Biochemist: The target is the ApeI dehydratase-like domain-containing protein from Gammaproteobacteria, and the binder is a nanobody. Residues are numbered sequentially along each chain.
Target: MNPAAHATVLRIAANHPSLPGHFPGQPIVPGVVLIDCVLQEAERWLQRPVHVLALPNAKFTAPLLPDQAAELQLKLDADELRFTLSRDGAALAQGLFRIAPMGNAAA
Starting nanobody: EVQLVESGGGLVQAGDSLRLSCTASGRTISDYLVAWFRQAPGKEREFVSVIIPRIGITDYADSVRGRFSISADSAKNTVYLQMNSLKPEDTAVYYCAVSDDVSLDYDELRESVDHWGQGTQVTVSS

A model of the two together, with the target as the first chain:
């Protein structure tokens, strides 16, 4: 049973400030930047701040290049926010955040 | 392209405090997981603490939890390790390290490091 789910499109612009020097001649979106973007989309979806309680359990299986569109799937079950990121049916990343409960619990 | 410079090490007495700094150039620390490792003579380099500045997550080795505190100042592109209640067993060379991969295979974190600093010596006498 999936209590809540959301799908959207994620894209990192070619002019994103994280790309210069990562890597010269082959810009690739850093994993930390992807995680931040996932959390921003989760905040937009849930319409509240998302407070991560623990280091994310994330796995990156293919790079995302600038301006490539990727499908982001989000699922929230209690305090577990899960994501998958894919492009053209191929997995790019997946992971899990443990987040603070609804309301203002300390994080 | 990223370069890391550690500072703040020295000789102190047990119970004292020190603050280590790791200043990055070439890239912003907000693009990285930033960690401190330490290596005592005759031992392997061991994990001390980690921060992901962009999202504000921190963690610590059990041996330093409650005594050490990691923080970041993105405007200065610098990560700090505040070390309180120092013990002789904290004597080591402390290394700053960065990785742009956030995989939770932390058993292999040392091997996922993209860049190491040169290290700063901390010596705690009894």
């Amino acid at each position: 049973m999936n209590p809540a789910a959301h799908a959207t499109v994620l894209r990192i612009a070619a002019n994103h400030p994280s790309l210069p020097g990562h890597f010269p001649g082959q810009p690739i979106v850093p994993g930390v930047v992807l995680i931040d973007c996932v959390l921003q989309e989760a905040e937009r979806w849930l319409q509240r701040p998302v407070h991560v309680l623990a280091l994310p359990n994330a796995k990156f299986t293919a790079p995302l290049l600038p301006d490539q569109a990727a499908e982001l799937q989000l699922k929230l079950d209690a305090d577990e926010l899960r994501f998958t990121l894919s492009r053209d049916g191929a997995a790019l990343a997946q992971g899990l955040f443990r987040i603070a409960p609804m309301g203002n619990a300390a994080a | 392209e990223v370069q890391l410079v550690e500072s703040g090490g020295g000789l102190v007495q047990a119970g004292d405090s020190l603050r280590l700094s790791c200043t990055a150039s070439g890239r912003t620390i907000s693009d990285y997981l930033v960690a401190w490792f330490r290596q005592a003579p005759g031992k392997e380099r061991e994990f001390v603490s980690v921060i992901i500045p962009r999202i504000g997550i921190t963690d610590y080795a059990d041996s330093v939890r409650g005594r050490f505190s990691i923080s970041a100042d993105s405007a200065k592109n610098t990560v700090y390790l505040q070390m309180n209640s120092l013990k002789p067993e904290d004597t080591a060379v402390y290394y700053c390290a960065v990785s742009d991969d956030v995989s939770l295979d932390y058993d292999e974190l040392r091997e996922s490091v993209d860049h190491w600093g040169q290290g700063t010596q901390v010596t705690v006498s009894s």
Every structure and every effect on binding discussed here is computed from models, not measured, so each is a prediction. The first mutant is R54T + S103Y. In the starting design, binder Arg54 forms a salt bridge with target Asp36 and lies against target Val32 and Val33, while binder Ser103 only grazes target Ala58. What happens?

Structural biologist: The pair is predicted to be strongly deleterious, so the starting design remains the working design. Neither new side chain gets a reliable modelled position. A likely factor is charge: threonine has none, so it cannot replace arginine's salt bridge with Asp36. Tyr103 arrives at the same time, so its share is unknown.

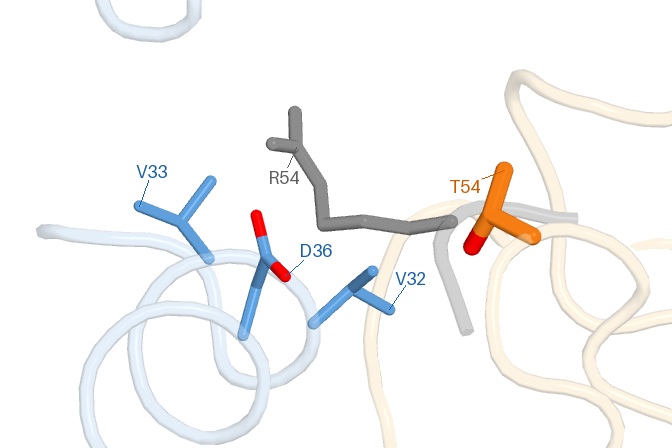
Close-up of R54T, with the old side chain in gray, the new one in orange and target residues Val32, Val33 and Asp36 in blue. These views use one predicted model apiece and draw its polar contacts as dashes; the text counts only contacts that most of the models share.

Biochemist: Next is D31F, in the first binding loop (CDR1). Binder Asp31 makes only glancing contact with target Ser18, Pro30, Val32 and Val33. What does phenylalanine do there?

Structural biologist: The modelled interface improves, and D31F is carried forward into the working design. Phe31 now rests against target His16, Pro17, Ser18 and Val33. Its neighbour, binder Tyr32, gains a hydrogen bond to the backbone of target Ser18 and contacts with target His22 and Pro30. The probable reason is that a large aromatic ring suits this mostly nonpolar patch better than a small, charged side chain.

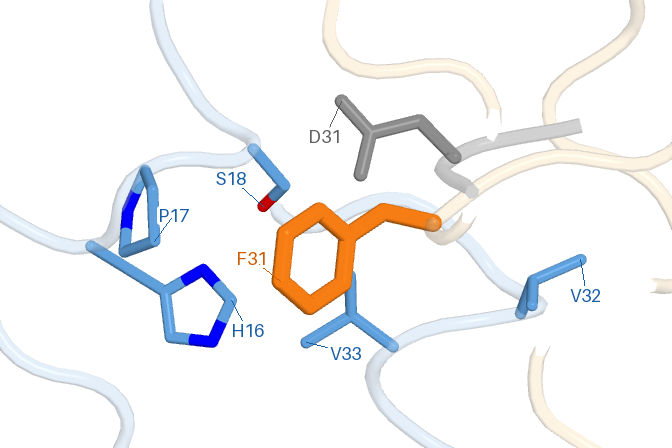
Close-up of D31F with target residues His16, Pro17, Ser18, Val32 and Val33.

Biochemist: S30R + F31L changes that same stretch. Binder Ser30 has no steady contact with the target, and Phe31 has the four just described. Does leucine serve as well, with an arginine beside it?

Structural biologist: This mutant underperforms the working design in silico by a wide margin and is not kept. Leu31 retains only target Ser18, and Arg30 just brushes target Val32. Tyr32 also loses its hydrogen bond to Ser18 and its contact with Pro30. Leucine is greasy but smaller than phenylalanine and not aromatic, which may explain part of the loss; Arg30 could account for some of it too.

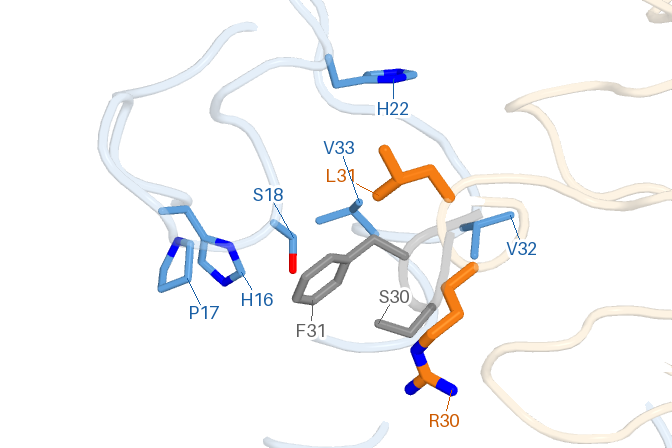
Close-up of S30R + F31L with target residues His16, Pro17, Ser18, His22, Val32 and Val33.

Biochemist: Now the third loop (CDR3), with D100W. Binder Asp100 hydrogen-bonds to target His22, touches His22 and Pro30, and pairs backbone to backbone with target Gly31. What does tryptophan change?

Structural biologist: The substitution is predicted to be harmful, and the working design stands. The backbone pairing with Gly31 survives, and Trp100 lies against target His22 and Phe23. The hydrogen bond to His22 is gone, however, and Tyr32 loses its contacts with His22 and Pro30. The added ring surface apparently doesn't make up for the lost polar contact.

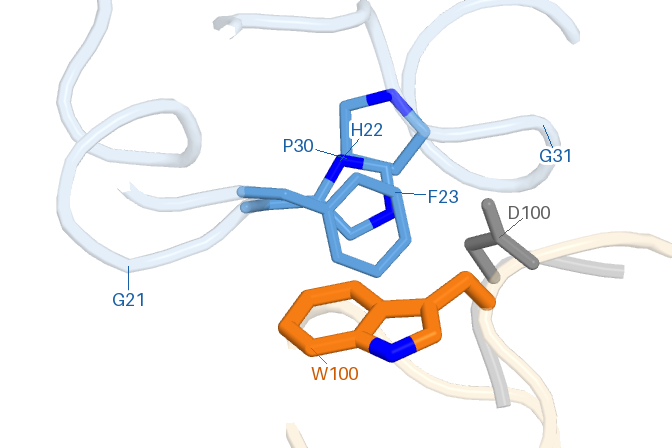
Close-up of D100W with target residues Gly21, His22, Phe23, Pro30 and Gly31.

Biochemist: F31S returns to position 31, this time alone. Phe31 still covers target His16, Pro17, Ser18 and Val33. Can a small polar residue hold that spot?

Structural biologist: It is predicted to be strongly deleterious, so Phe31 stays. The model finds no dependable placement for Ser31. With no companion substitution, the loss belongs to this position, and the likely cause is that serine is too small and polar to cover the patch.

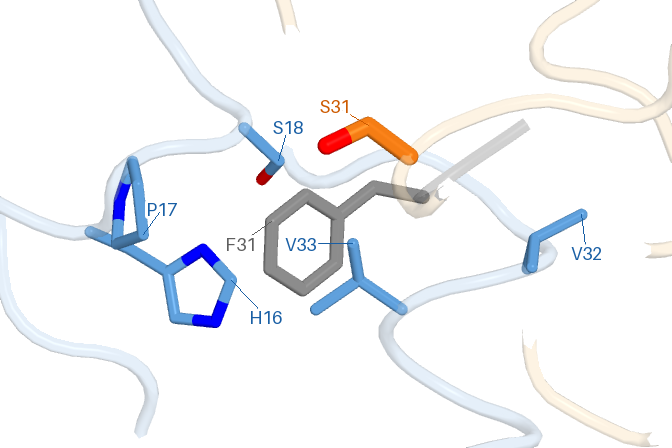
Close-up of F31S, the mutant laid onto the earlier design's pose, with target residues His16, Pro17, Ser18, Val32 and Val33.

Biochemist: L33A trims another CDR1 side chain. Binder Leu33 makes just a light contact with target Val32. Does shortening it matter?

Structural biologist: The modelled interface deteriorates, and the substitution is dropped. Ala33 makes the same light contact with Val32, so the listed contacts don't explain the result. Alanine's smaller nonpolar surface is a possible cause, but no more than that.

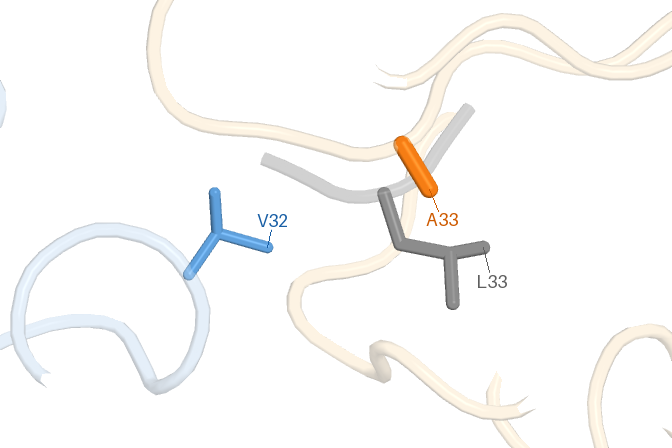
Close-up of L33A with target residue Val32.

Biochemist: I57W + V102R changes two loops at once. Binder Ile57, in the second loop (CDR2), sits on target Val52, Leu55 and Pro56. Binder Val102, in CDR3, sits among target Val32, Ile35, Ala58 and Phe60. How does the pair fare?

Structural biologist: It falls far behind the working design in silico and is set aside. Neither new side chain is placed with confidence. Putting arginine's charge among the nonpolar neighbours of position 102 is a plausible problem, though the pair can't show how much Trp57 contributes.

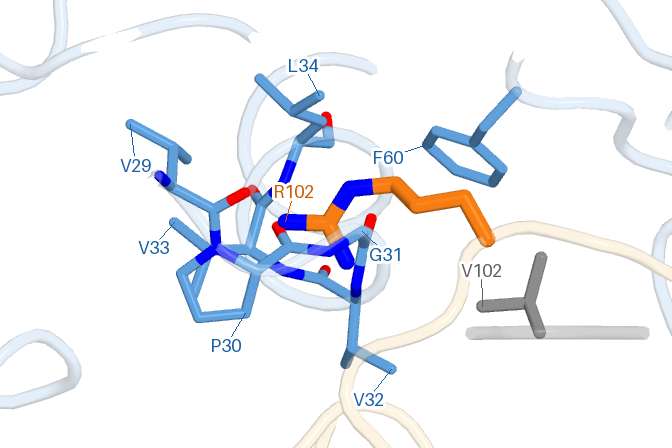
Close-up of V102R, the mutant laid onto the earlier design's pose, with target residues Val29, Pro30, Gly31, Val32, Val33, Leu34 and Phe60.

Biochemist: F31I keeps position 31 greasy but gives up the ring. Phe31's contacts are unchanged: target His16, Pro17, Ser18 and Val33. Is a branched aliphatic side chain enough?

Structural biologist: It is predicted to be deleterious, though less severely than serine, and Phe31 is retained. Ile31 only skims target Ser18 and Val32, and Tyr32 loses its contacts with Ser18, His22 and Pro30. Binder Arg54 gains a hydrogen bond to Ser18, but that doesn't rescue the mutant. Isoleucine probably lacks the reach and flat surface of the ring.

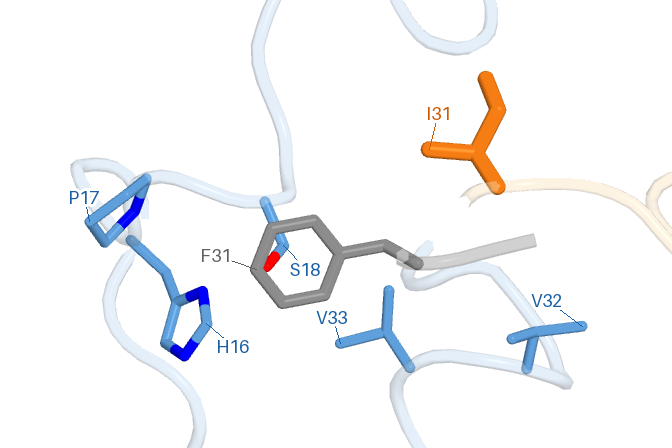
Close-up of F31I with target residues His16, Pro17, Ser18, Val32 and Val33.

Biochemist: T28S + I52S places a serine in each of two loops. Binder Thr28 lightly touches target Pro17, and binder Ile52 rests on target Val32 and Leu55. What follows?

Structural biologist: The mutant underperforms in silico and isn't adopted. Ser28 has no lasting contact, and Ser52 keeps only a faint one with Val32. Binder Arg27 picks up new hydrogen bonds to the backbone of target Ser18 and Pro20, yet the prediction still worsens. The loss of nonpolar surface at position 52 is a reasonable suspect, but the two substitutions aren't separated.

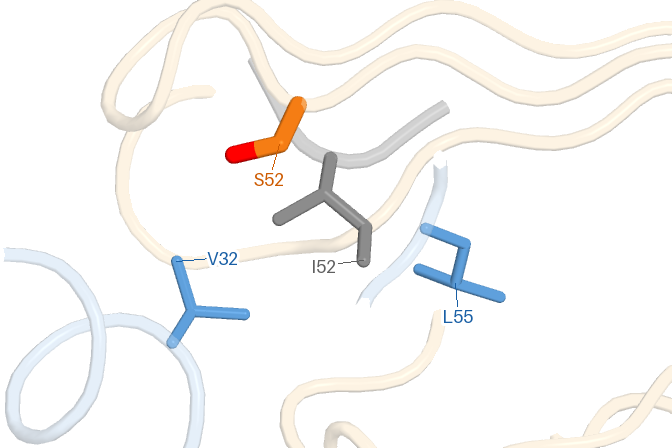
Close-up of I52S with target residues Val32 and Leu55.

Biochemist: I57R + V102L revisits the earlier two positions. Ile57 still contacts target Val52, Leu55 and Pro56, and Val102 contacts target Val32, Ile35, Ala58 and Phe60. Does this combination behave differently?

Structural biologist: It is predicted to be strongly deleterious, and the working design is unchanged. Arg57 merely brushes Leu55 and Pro56, while Leu102 keeps Val32 and Ile35 but loses Ala58 and Phe60. A charged side chain suits the greasy surface near position 57 poorly, which may be part of the reason; Leu102 can't be cleared.

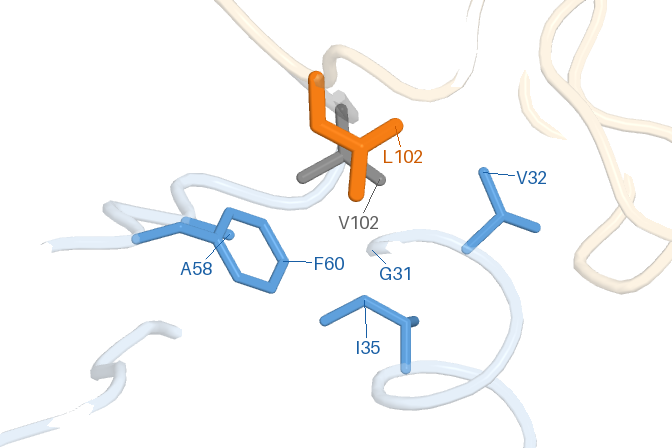
Close-up of V102L with target residues Gly31, Val32, Ile35, Ala58 and Phe60.

Biochemist: I57F + L104P puts a ring at position 57 and a proline in CDR3. Ile57 has the same three contacts, and binder Leu104 leans on target Leu55. What is the result?

Structural biologist: The pair outperforms the working design in silico, and both substitutions are carried forward. Phe57 covers target Val52, Ala54 and Leu55, and Pro104 moves to target Asn57. Asp100 adds a backbone pairing with target Val32, and binder Asp101 now touches target Phe60. An aromatic side chain fits the nonpolar surface beneath position 57, but the gain belongs to the pair, since neither change is tested alone.

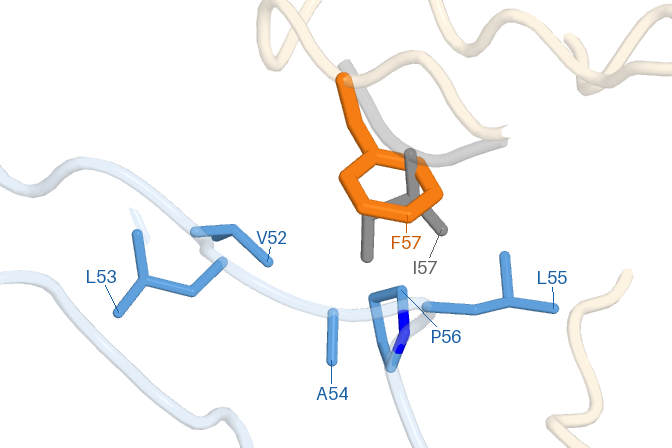
Close-up of I57F with target residues Val52, Leu53, Ala54, Leu55 and Pro56.

Biochemist: G26H + F31L tries leucine at 31 again, in the updated design. Binder Gly26 grazes target Pro20 and Gly21; Phe31 still holds His16, Pro17, Ser18 and Val33. Does the new background tolerate it?

Structural biologist: The modelled interface deteriorates, so neither substitution is kept. His26 finds no stable contact. Leu31 touches several target residues, including Ser18 and His22, but all of them weakly, and Tyr32 again loses Ser18, His22 and Pro30. This agrees with leucine being a poor stand-in for the ring, although His26 may add to the loss.

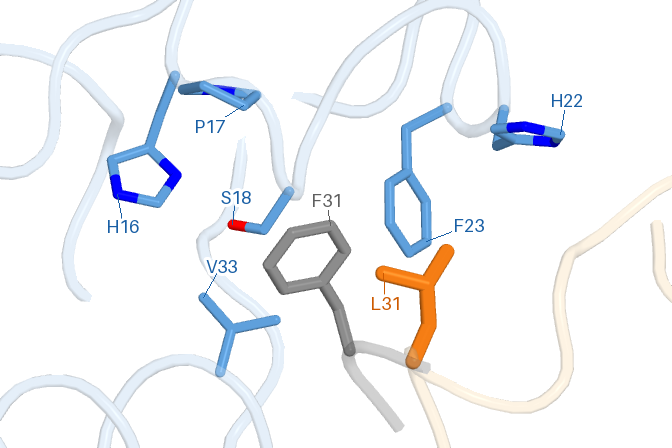
Close-up of F31L with target residues His16, Pro17, Ser18, His22, Phe23 and Val33.

Biochemist: Y32K + P104A tests Tyr32 directly. That binder residue hydrogen-bonds to the backbone of target Ser18 and rests on target His22 and Pro30; Pro104 sits on target Asn57. What becomes of them?

Structural biologist: This is predicted to be very harmful, and the working design holds. Lys32 scarcely meets target Val32, Ala104 shifts to target Pro56, and Asp100 loses its hydrogen bond to His22. Lysine brings a positive charge and no ring, so it probably can't replace tyrosine's contacts. Ala104 leaves some doubt about the split.

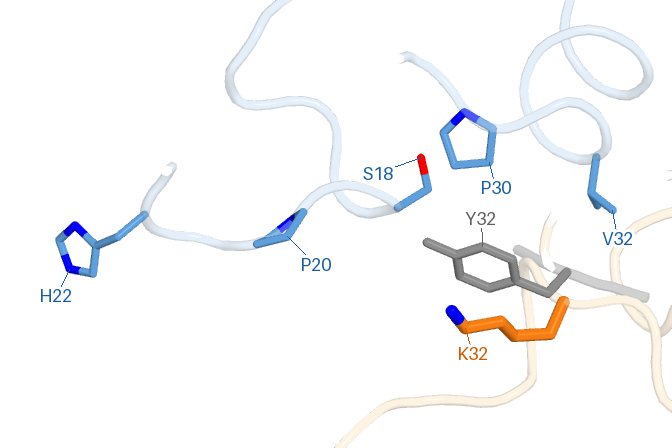
Close-up of Y32K with target residues Ser18, Pro20, His22, Pro30 and Val32.

Biochemist: F31M offers a long, flexible, nonpolar side chain in place of the ring on target His16, Pro17, Ser18 and Val33. Is length sufficient?

Structural biologist: The mutant does far worse than the working design in silico, so Phe31 remains. Met31 keeps only Ser18, and both Arg27 and Tyr32 lose hydrogen bonds to the target backbone. As a single substitution, it suggests that greasiness and length can't replace an aromatic ring here.

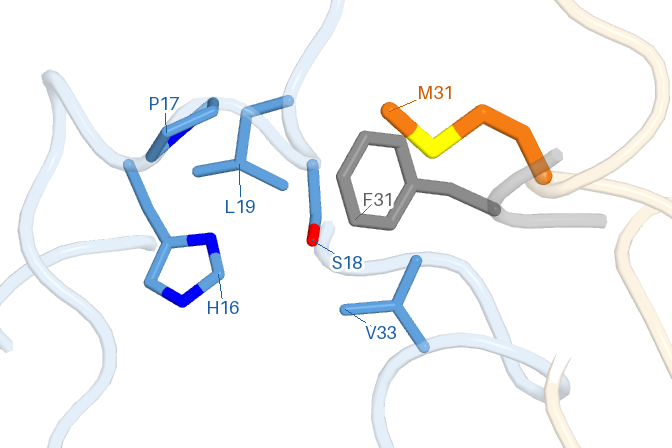
Close-up of F31M with target residues His16, Pro17, Ser18, Leu19 and Val33.

Biochemist: V102F enlarges a CDR3 side chain by itself. In the current design, Val102 touches target Ile35 and Pro56. What does phenylalanine do?

Structural biologist: It is predicted to be deleterious and is not adopted. Phe102 turns to target Leu55, giving up Ile35 and Pro56, and Phe57 loses target Val52. The larger ring may be crowding its surroundings.

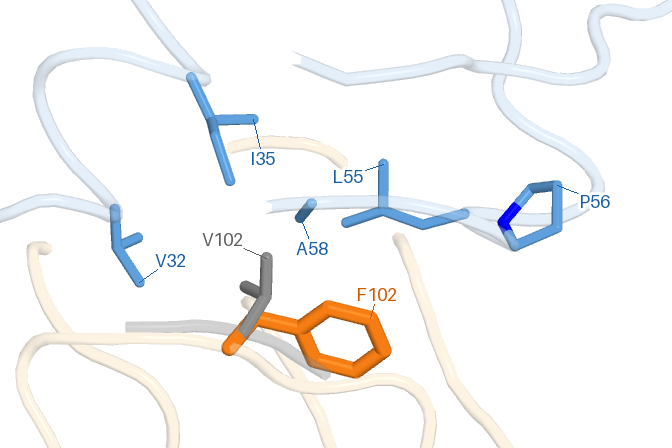
Close-up of V102F with target residues Val32, Ile35, Leu55, Pro56 and Ala58.

Biochemist: F57P + D114E: Phe57 covers target Val52, Ala54 and Leu55, and binder Asp114 lightly meets target Phe23. Where does this lead?

Structural biologist: The modelled interface deteriorates, and both substitutions are dropped. Pro57 keeps Ala54 and Leu55 but loses Val52, while Glu114 gains firmer contact with Phe23. Proline offers less nonpolar surface than phenylalanine, a possible reason, though Glu114 is not ruled out.

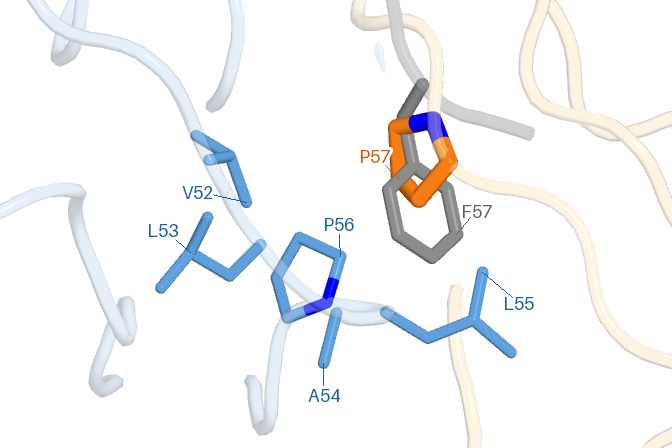
Close-up of F57P with target residues Val52, Leu53, Ala54, Leu55 and Pro56.

Biochemist: F31L + R54H alters two established contacts: Phe31 on His16, Pro17, Ser18 and Val33, and Arg54's salt bridge with target Asp36. Can histidine do arginine's job?

Structural biologist: The pair is predicted to be strongly deleterious, and the working design survives intact. Leu31 keeps Pro17 and Ser18, while His54 still touches Asp36 but without the salt bridge. Histidine is often uncharged near neutral pH, which may weaken that link. The two losses can't be apportioned.

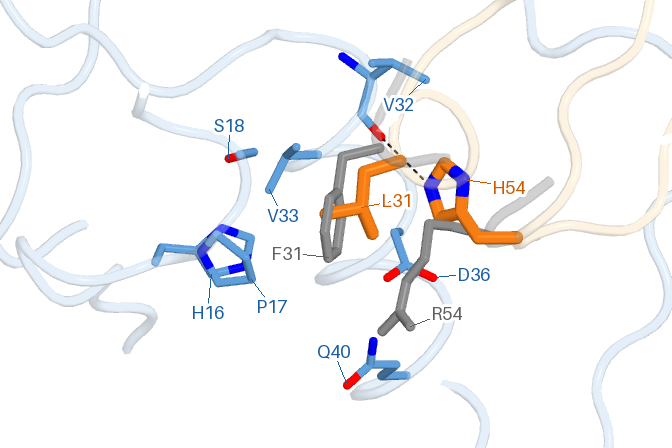
Close-up of F31L + R54H with target residues His16, Pro17, Ser18, Val32, Val33, Asp36 and Gln40.

Biochemist: D101L + V102F repeats the phenylalanine at 102 with a new neighbour. Asp101 touches target Phe60, and Val102 touches Ile35 and Pro56. Does the company matter?

Structural biologist: It does: the modelled interface improves, and both substitutions enter the working design. Leu101 stays on Phe60, and Phe102 again meets Leu55. Leu33 and Ile52 both gain contact with target Val32, although Phe57 loses Val52. Leucine is a better chemical match for Phe60 than a charged aspartate, a likely contributor. Phe102 alone is predicted to be harmful, so the benefit depends on Leu101 being present; Leu101 alone is untested.

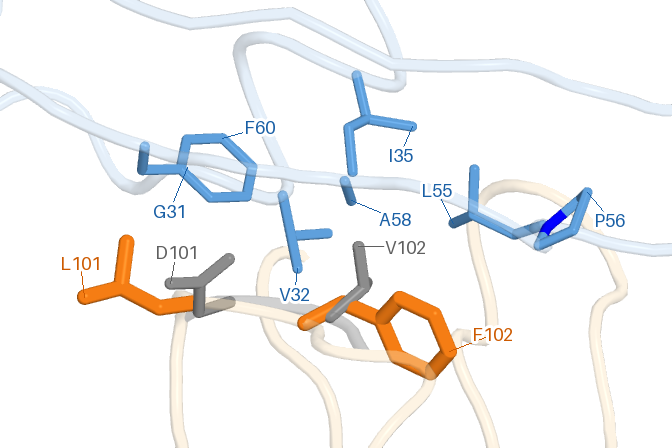
Close-up of D101L + V102F with target residues Gly31, Val32, Ile35, Leu55, Pro56, Ala58 and Phe60.

Biochemist: Which design finishes best overall?

Structural biologist: This last one, with D31F + I57F + D101L + V102F + L104P relative to the start. It is predicted to be far better than the starting design.
Final nanobody: EVQLVESGGGLVQAGDSLRLSCTASGRTISFYLVAWFRQAPGKEREFVSVIIPRIGFTDYADSVRGRFSISADSAKNTVYLQMNSLKPEDTAVYYCAVSDLFSPDYDELRESVDHWGQGTQVTVSS

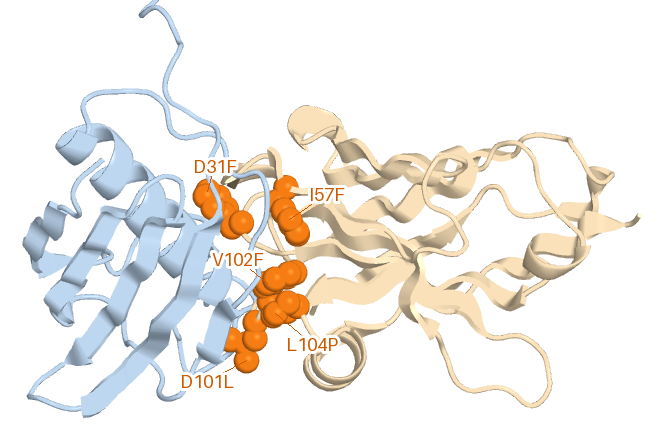
The whole final complex, with the target in pale blue, the binder in pale orange and the side chains that differ from the start as orange spheres.

Biochemist: What does this target want from a binder?

Structural biologist: The predictions favor an aromatic ring at position 31, against His16, Pro17, Ser18 and Val33. Serine, isoleucine and methionine each lose there on their own, and leucine loses in every combination tried. Beside it, Tyr32 is worth keeping for Ser18, His22 and Pro30, and Asp100 for its hydrogen bond to His22.

Position 54 favors arginine, facing Asp36; threonine and histidine both fare much worse, though always alongside another change. Positions 33 and 52 seem to prefer their larger nonpolar side chains near Val32, with the case for Ile52 less certain because its test was paired.

Around Leu55, phenylalanine at 57 is favored together with Pro104, while tryptophan, arginine and proline at 57 all appear in losing pairs. Leu101 and Phe102 should be treated as a unit. The predictions advise against small or polar residues at 31, loss of the positive charge at 54, and arginine at 57 or 102, where the target surface is mostly nonpolar.